# A nanobody against the lectin domain of rice beta-galactosidase 1

The target is the SUEL-type lectin domain of beta-galactosidase 1 from Oryza sativa subsp. japonica.

Target sequence: GEAGDAVTLSCGGGHAVSSVDVASFGVGRGRCGGYEGGCESKAAYEAFTAACVGKESCTVEITGAFAGAGCLSGVLTVQATC

Starting nanobody, numbered sequentially rather than by an antibody scheme: EVQLVESGGGLVKPGGSLRLSCAASGFTGSIYAEFWFRQAPGKEREFVSAITDGGNTNYADSVKGRFTISRDNAKNSLYLQMNSLRAEDTAVYYCVTLADDGGPARFYWGQGTLVTVSS

Backbone model:
């Protein structure tokens, strides 16, 4: 998911986030489905893992936090396993 | 009032070592992770290292094997041991904390400490 200032991860049915599988920035053509050519962000991965694993839902403010993190700016994609 | 205060920066020759410290105060909620970022003149900020509340660590590829992140919970302090320094490590180094106060987790930034690696 992506937000202008915060990203929320949620698992349904009382399940908790068990892992963060993808945390990356990309400059794709705005298409859904396939995200290619992006750059993984270790900072985003660590942030969402630390805030979200073990919780049913979590919200992290991202405005300004990852600008210039050594990757292209653009859409932040975060995927997690419930 | 949340405060993050870095110290330990300075001028060092290539191959030398420095230890950065970050003293944290004013956090009332949960601290999830702590980070070092750096910004070299004319460049974007970049990730250096992270340590989570569970003690897991991660490093940028450019610093693996040379830098070590650690924390002292009794002193509420974060450290970065920097060994085998190179000119490319010259930057302002920032202490960063991901924490909440009952709402969304937010990133808190220190003011930075300058490290210059030069002959």
């Amino acid at each position: 998911g992506e937000a202008g200032d915060a990203v929320t991860l949620s698992c349904g049915g009382g399940h908790a986030v068990s892992s963060v599988d993808v945390a990356s920035f990309g400059v794709g053509r705005g298409r859904c489905g396939g995200y290619e050519g992006g750059c993984e962000s270790k900072a985003a991965y660590e942030a969402f893992t630390a805030a979200c694993v073990g919780k049913e839902s979590c919200t992290v403010e991202i405005t300004g936090a990852f600008a210039g993190a050594g990757c292209l700016s653009g859409v932040l994609t975060v995927q997690a396993t419930c | 009032e949340v405060q993050l205060v870095e110290s330990g920066g300075g001028l060092v020759k290539p191959g030398g070592s420095l230890r950065l410290s970050c003293a944290a105060s004013g956090f009332t909620g949960s601290i999830y992770a702590e980070f070092w970022f750096r910004q070299a003149p004319g460049k974007e900020r970049e990730f250096v290292s992270a340590i989570t509340d569970g003690g897991n660590t991660n490093y940028a590829d450019s610093v693996k094997g040379r830098f070590t992140i650690s924390r002292d919970n009794a002193k509420n302090s974060l450290y970065l041991q920097m060994n085998s320094l190179r000119a490319e490590d010259t930057a302002v180094y920032y202490c960063v904390t991901l924490a909440d106060d009952g709402g969304p987790a937010r990133f808190y930034w220190g003011q930075g400490t300058l490290v210059t690696v030069s002959s």

All structures and outcomes here are computed predictions, not measurements, and real binding may differ.

## The end of CDR1

The first trial makes F35S in the binder's CDR1, and predicted affinity falls sharply. In the starting design, the F35 ring rests against A43 and A47, two alanines a turn apart on a target helix. Serine is small and polar, and probably leaves this nonpolar patch uncovered, although the mutant cannot be placed reliably on the target. The starting design remains the baseline, the best design so far, on which each new mutation is made.

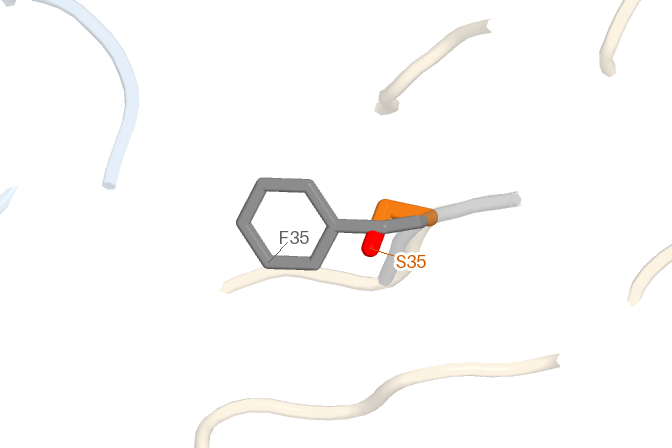
F35S, with the old binder laid onto the new pose, the old side chain in gray and the new in orange; target residues, blue in other close-ups, are too distant to appear. Only one of the repeated predictions is pictured each time, with dashes for its possible hydrogen bonds; the text counts only contacts that most of the models share.

With F35V at the same position, the design ranks far lower than the baseline. Valine is nonpolar but much shorter than phenylalanine, and again no dependable complex emerges. The two trials suggest that hydrophobicity alone is insufficient: the side chain must also be large enough to span target A43 and A47. F35 stays.

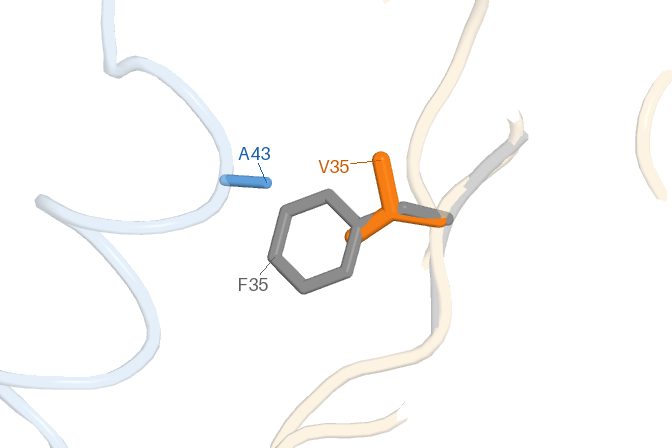
F35V beside target A43, with the old binder laid onto the new pose.

## Polar contacts in CDR2 and CDR3

The CDR2 mutation N58H gives a design predicted to bind more weakly. Binder N58 lies against target E46 and forms a hydrogen bond with it. Histidine can also form hydrogen bonds, but its bulkier ring may not fit the same geometry. The mutant's placement is too uncertain to confirm this, and the mutation is dropped.

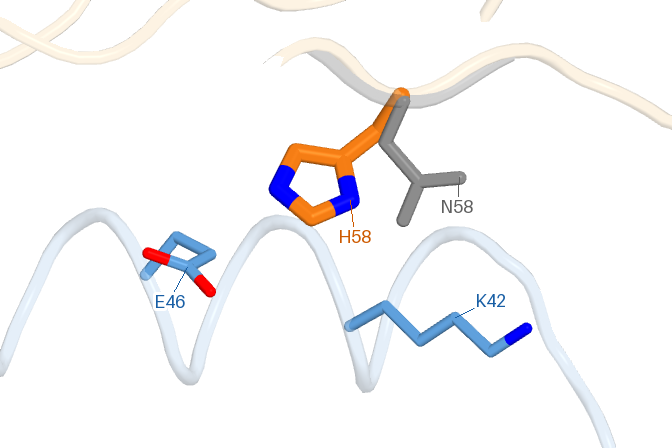
N58H near target K42 and E46, with the old binder superimposed on the new pose.

In CDR3, R106N makes predicted affinity fall steeply. Binder R106 runs alongside target E61 and forms a salt bridge with it, which a short, neutral asparagine cannot reproduce. Losing that contact may matter in this design, or asparagine may suit the loop poorly. With no reliable mutant complex, these explanations cannot be separated. R106 is retained.

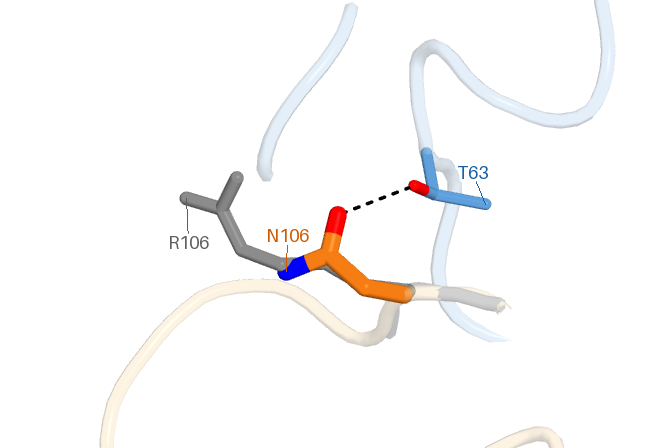
R106N near target T63, with the old binder laid onto the new pose.

Back in CDR2, N58D is predicted to bind more tightly. Aspartate is about the size of asparagine and still touches target E46, but its negative charge adds a salt bridge to target K42. That attraction appears to outweigh both the lost hydrogen bond and the like charge of E46 nearby. Binder framework residue F37 also gains contact with target A65. N58D becomes part of the baseline.

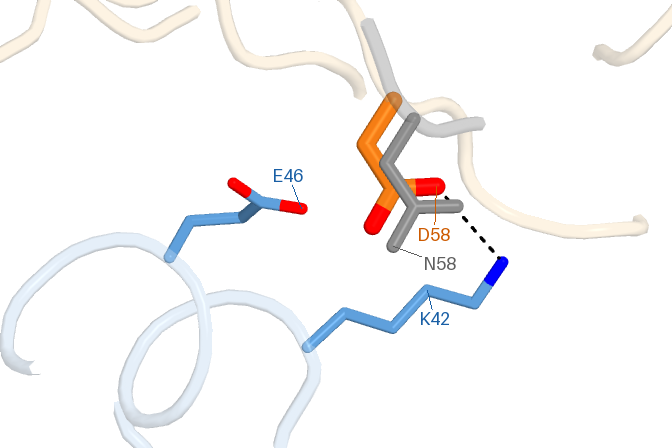
N58D with target K42 and E46.

## The loops around the target's helices

G54R, also in CDR2, leaves predicted affinity about the same. Binder G54 has no consistent contact with the target, and arginine only grazes target V53. Elsewhere, contacts are exchanged: binder F35, E44 and T52 gain target A43, G68 and A50, respectively, while binder F37 and W109 lose target A65 and binder F107 loses target T63. These shifts may offset one another, and the baseline keeps glycine.

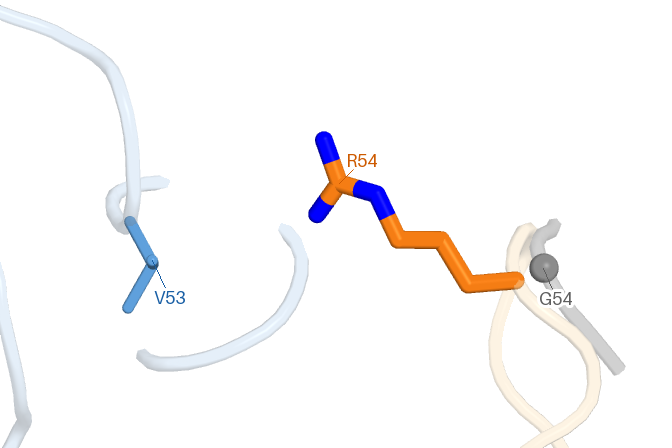
G54R with target V53.

The CDR1 mutation Y32E ranks level with the baseline. Binder Y32 covers target A50 and A51 and forms a hydrogen bond with target K55. Glutamate touches both alanines and makes a salt bridge to the lysine, while binder D58 gains packing against target K42. A surface salt bridge often yields little once its charges have shed water, which may explain the even result. The mutation is not kept.

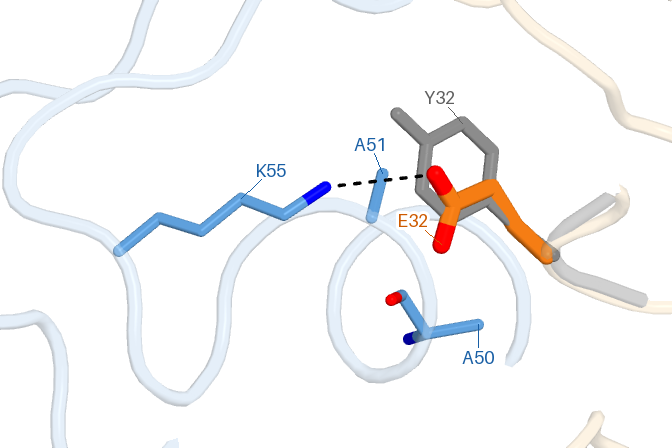
Y32E with target A50, A51 and K55.

With F107L in CDR3, the design is predicted to bind about as well as the baseline. Binder F107 contacts target A47, T63 and F66, and leucine keeps only T63 and F66. The hydrogen bond from binder Y32 to target K55 also disappears. An aromatic ring thus seems dispensable at position 107, but leucine brings no advantage here and is not adopted.

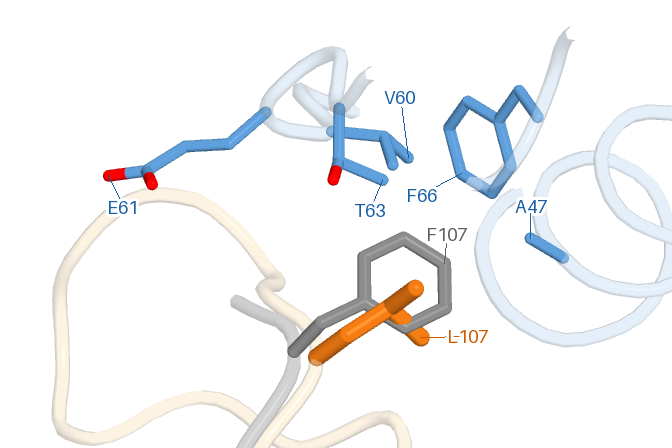
F107L among target A47, V60, E61, T63 and F66.

Near the base of CDR3, L98W causes a large fall in predicted affinity. Binder L98 sits against target A47, on the same helix face that binder F35 covers. The much larger tryptophan probably crowds this junction, though the mutant has no trustworthy pose in which to check. Leucine stays.

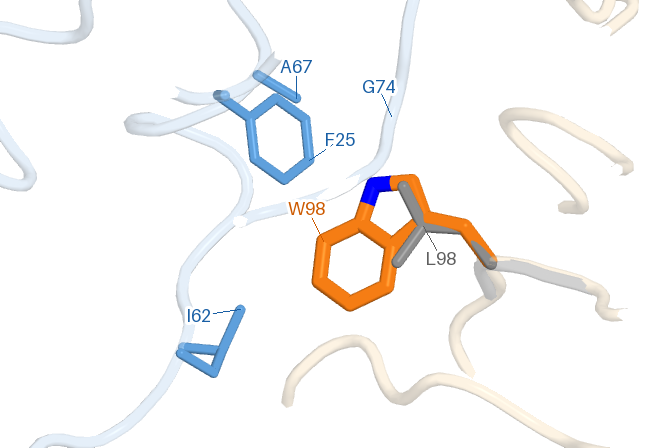
L98W with target F25, I62, A67 and G74, the old binder laid onto the new pose.

Returning to CDR1, Y32F makes no appreciable difference to predicted affinity. Removing the hydroxyl removes the hydrogen bond to target K55, while the ring still lies on target A50 and A51. That hydrogen bond therefore seems to contribute little. The baseline keeps tyrosine.

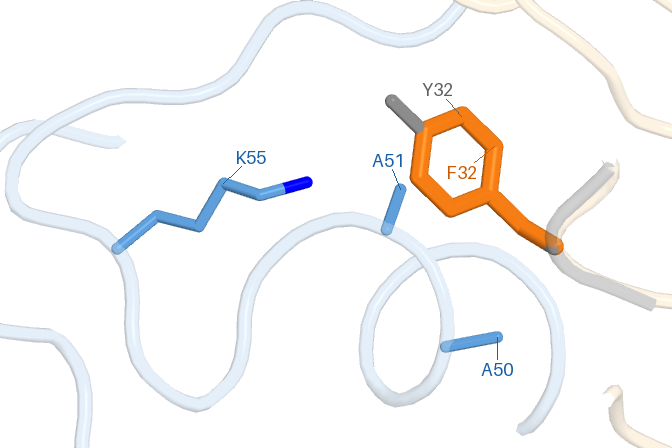
Y32F with target A50, A51 and K55.

## The surface facing target E46

The CDR2 mutation D58R is predicted to bind far worse. Binder D58 pairs with target K42 while lying close to the negative charge of target E46. Arginine might seem a natural partner for E46, but it gives up the bridge to K42, could repel that lysine and needs much more room. No well-defined complex is predicted, and aspartate is retained.

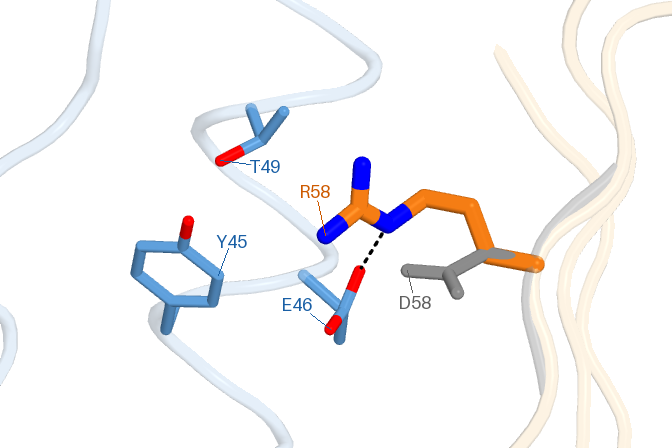
D58R with target Y45, E46 and T49, the old binder superimposed on the new pose.

A33I, in CDR1, ranks slightly lower. Binder A33 only brushes target A50, whereas isoleucine presses against both that residue and target E46. Binder F35 and E44 gain contacts, and binder F37 shifts from target A65 to A69. However, target K42 loses its hydrogen bond to the backbone of binder Y59 and its salt bridge to binder D61. The extra bulk may nudge the binder away from these polar interactions, costing a little more than the new packing returns. Alanine stays.

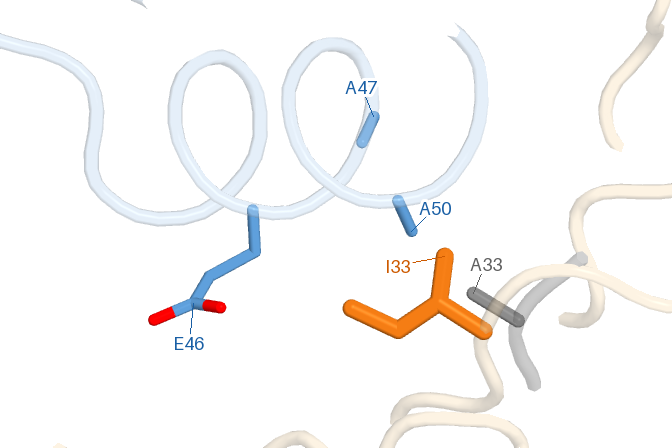
A33I with target E46, A47 and A50.

With D58Y in CDR2, predicted affinity falls a long way, and the baseline stands. Tyrosine cannot form the salt bridge to target K42, and the mutant's position on the target is uncertain. Histidine, arginine and tyrosine have now all fared worse than the smaller residues they replace. The space beside target K42 and E46 appears to favor a compact side chain, preferably an acidic one.

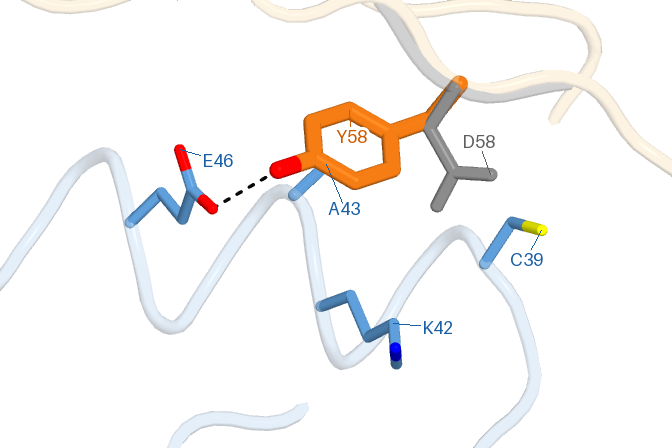
D58Y with target C39, K42, A43 and E46, the old binder laid onto the new pose.

A50H, in the binder's CDR2, is predicted to bind much more weakly. The methyl group of binder A50 lies directly against target E46. Where so short a side chain already reaches the target, a histidine ring probably has no room, although the mutant's contacts cannot be assigned with confidence. The mutation is discarded.

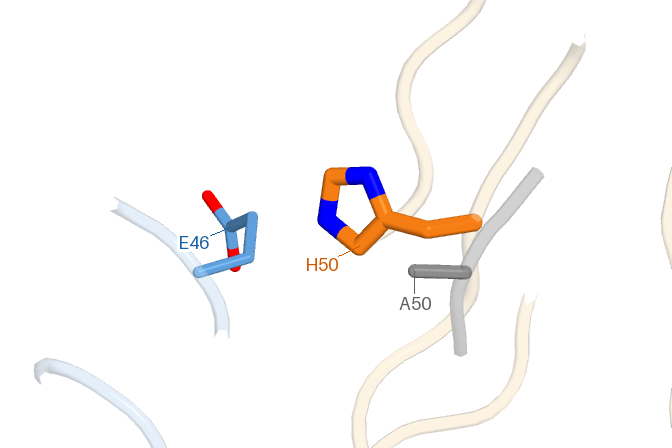
Binder mutation A50H with target E46.

## CDR3 at the target's strand, and the CDR1 edge

P104I changes CDR3, and predicted affinity rises. Proline and isoleucine both contact target T59, and the only new packing is between binder F107 and target E61, so the contacts explain little. One possibility is that isoleucine, which favors an extended backbone, helps the loop lie along the target strand from T59 to E61. P104I joins N58D in the baseline.

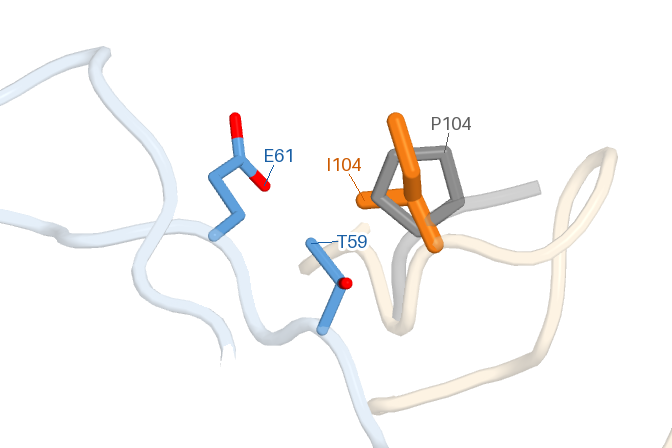
P104I with target T59 and E61.

Two residues along, R106T ranks about the same as this new baseline. Binder R106 now makes only glancing contact with target E61, as does threonine. Elsewhere, binder D58 gains packing against target K42, binder K64 no longer sits near that like charge, and binder F107 loses target A47. Arginine seems unnecessary in this setting. The contrast with R106N could reflect either the changed baseline or threonine's greater liking for an extended backbone. R106T is not carried forward.

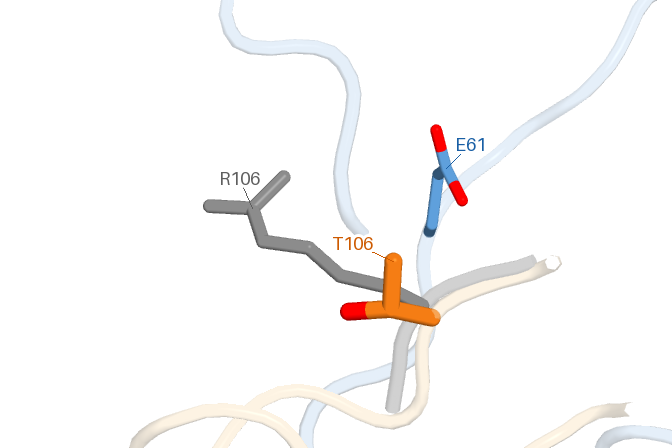
R106T with target E61.

The CDR3 mutation F107L is tried again, now alongside I104, and is predicted to bind slightly better. Leucine preserves the backbone hydrogen bond to target E61 and the packing against target E61, T63 and F66, while trading target A47 for I62. Binder F35 gains target A43 as binder F37 moves from there to target F66, and binder D58 adds packing against target K42. Since the same mutation was neutral before P104I, the altered loop may seat leucine a little better. F107L enters the baseline.

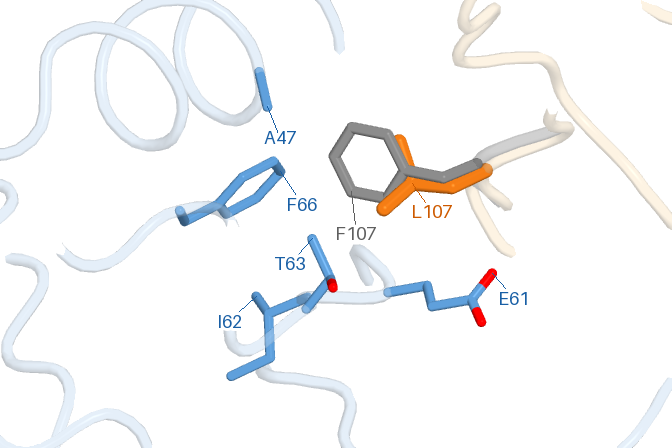
F107L with target A47, E61, I62, T63 and F66.

In CDR1, Y32D probably ranks lower, though the result is uncertain. Aspartate still touches target A50 and A51, but loses the hydrogen bond to target K55 without forming the salt bridge that glutamate made. Binder F37 regains target A43. Because Y32F loses the same hydrogen bond at no evident cost, a likelier problem is an unpaired charge held close to a nonpolar patch. Tyrosine is kept.

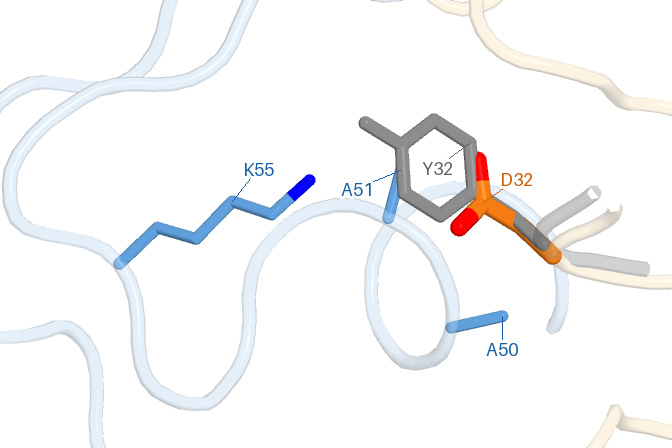
Y32D with target A50, A51 and K55.

## The interface as a whole

The best design carries N58D, P104I and F107L. It ranks far higher than the starting nanobody, and its interface is predicted with moderate confidence.

Final sequence: EVQLVESGGGLVKPGGSLRLSCAASGFTGSIYAEFWFRQAPGKEREFVSAITDGGNTDYADSVKGRFTISRDNAKNSLYLQMNSLRAEDTAVYYCVTLADDGGIARLYWGQGTLVTVSS

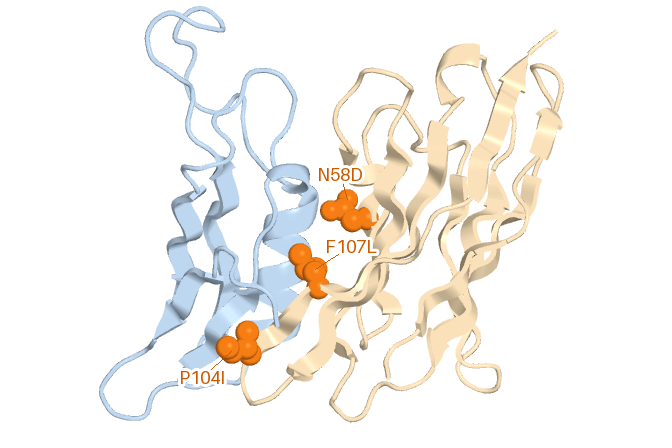
The final complex, with the target in pale blue, the binder in pale orange and the side chains that differ from the start as orange spheres.

The predictions favor a binder that covers the target's alanine-rich helix with closely fitted nonpolar side chains. Binder F35 supplies a large ring over target A43 and A47, and binder L98 a medium-sized group against target A47. Beside target K42 and E46, the preferred binder residues are a small alanine at 50 and a compact, acidic aspartate at 58, with D61 and the backbone of Y59 also engaging the lysine.

Along the target strand, binder A105 and L107 make backbone hydrogen bonds. Here the predictions favor isoleucine over proline at binder position 104 and, with that in place, narrowly favor leucine at 107. Other binder positions are more tolerant: 32 accepts tyrosine, phenylalanine or glutamate, 54 accepts arginine, and 106 accepts threonine in a design carrying D58 and I104.

The predictions argue against shrinking binder F35, adding bulk at binder positions 50, 58 or 98 and, more mildly, enlarging A33. They also disfavor asparagine at 106, at least in the starting design, and probably aspartate at 32. Overall, they favor side chains sized to the available space, with the polar contacts to target K42 left intact.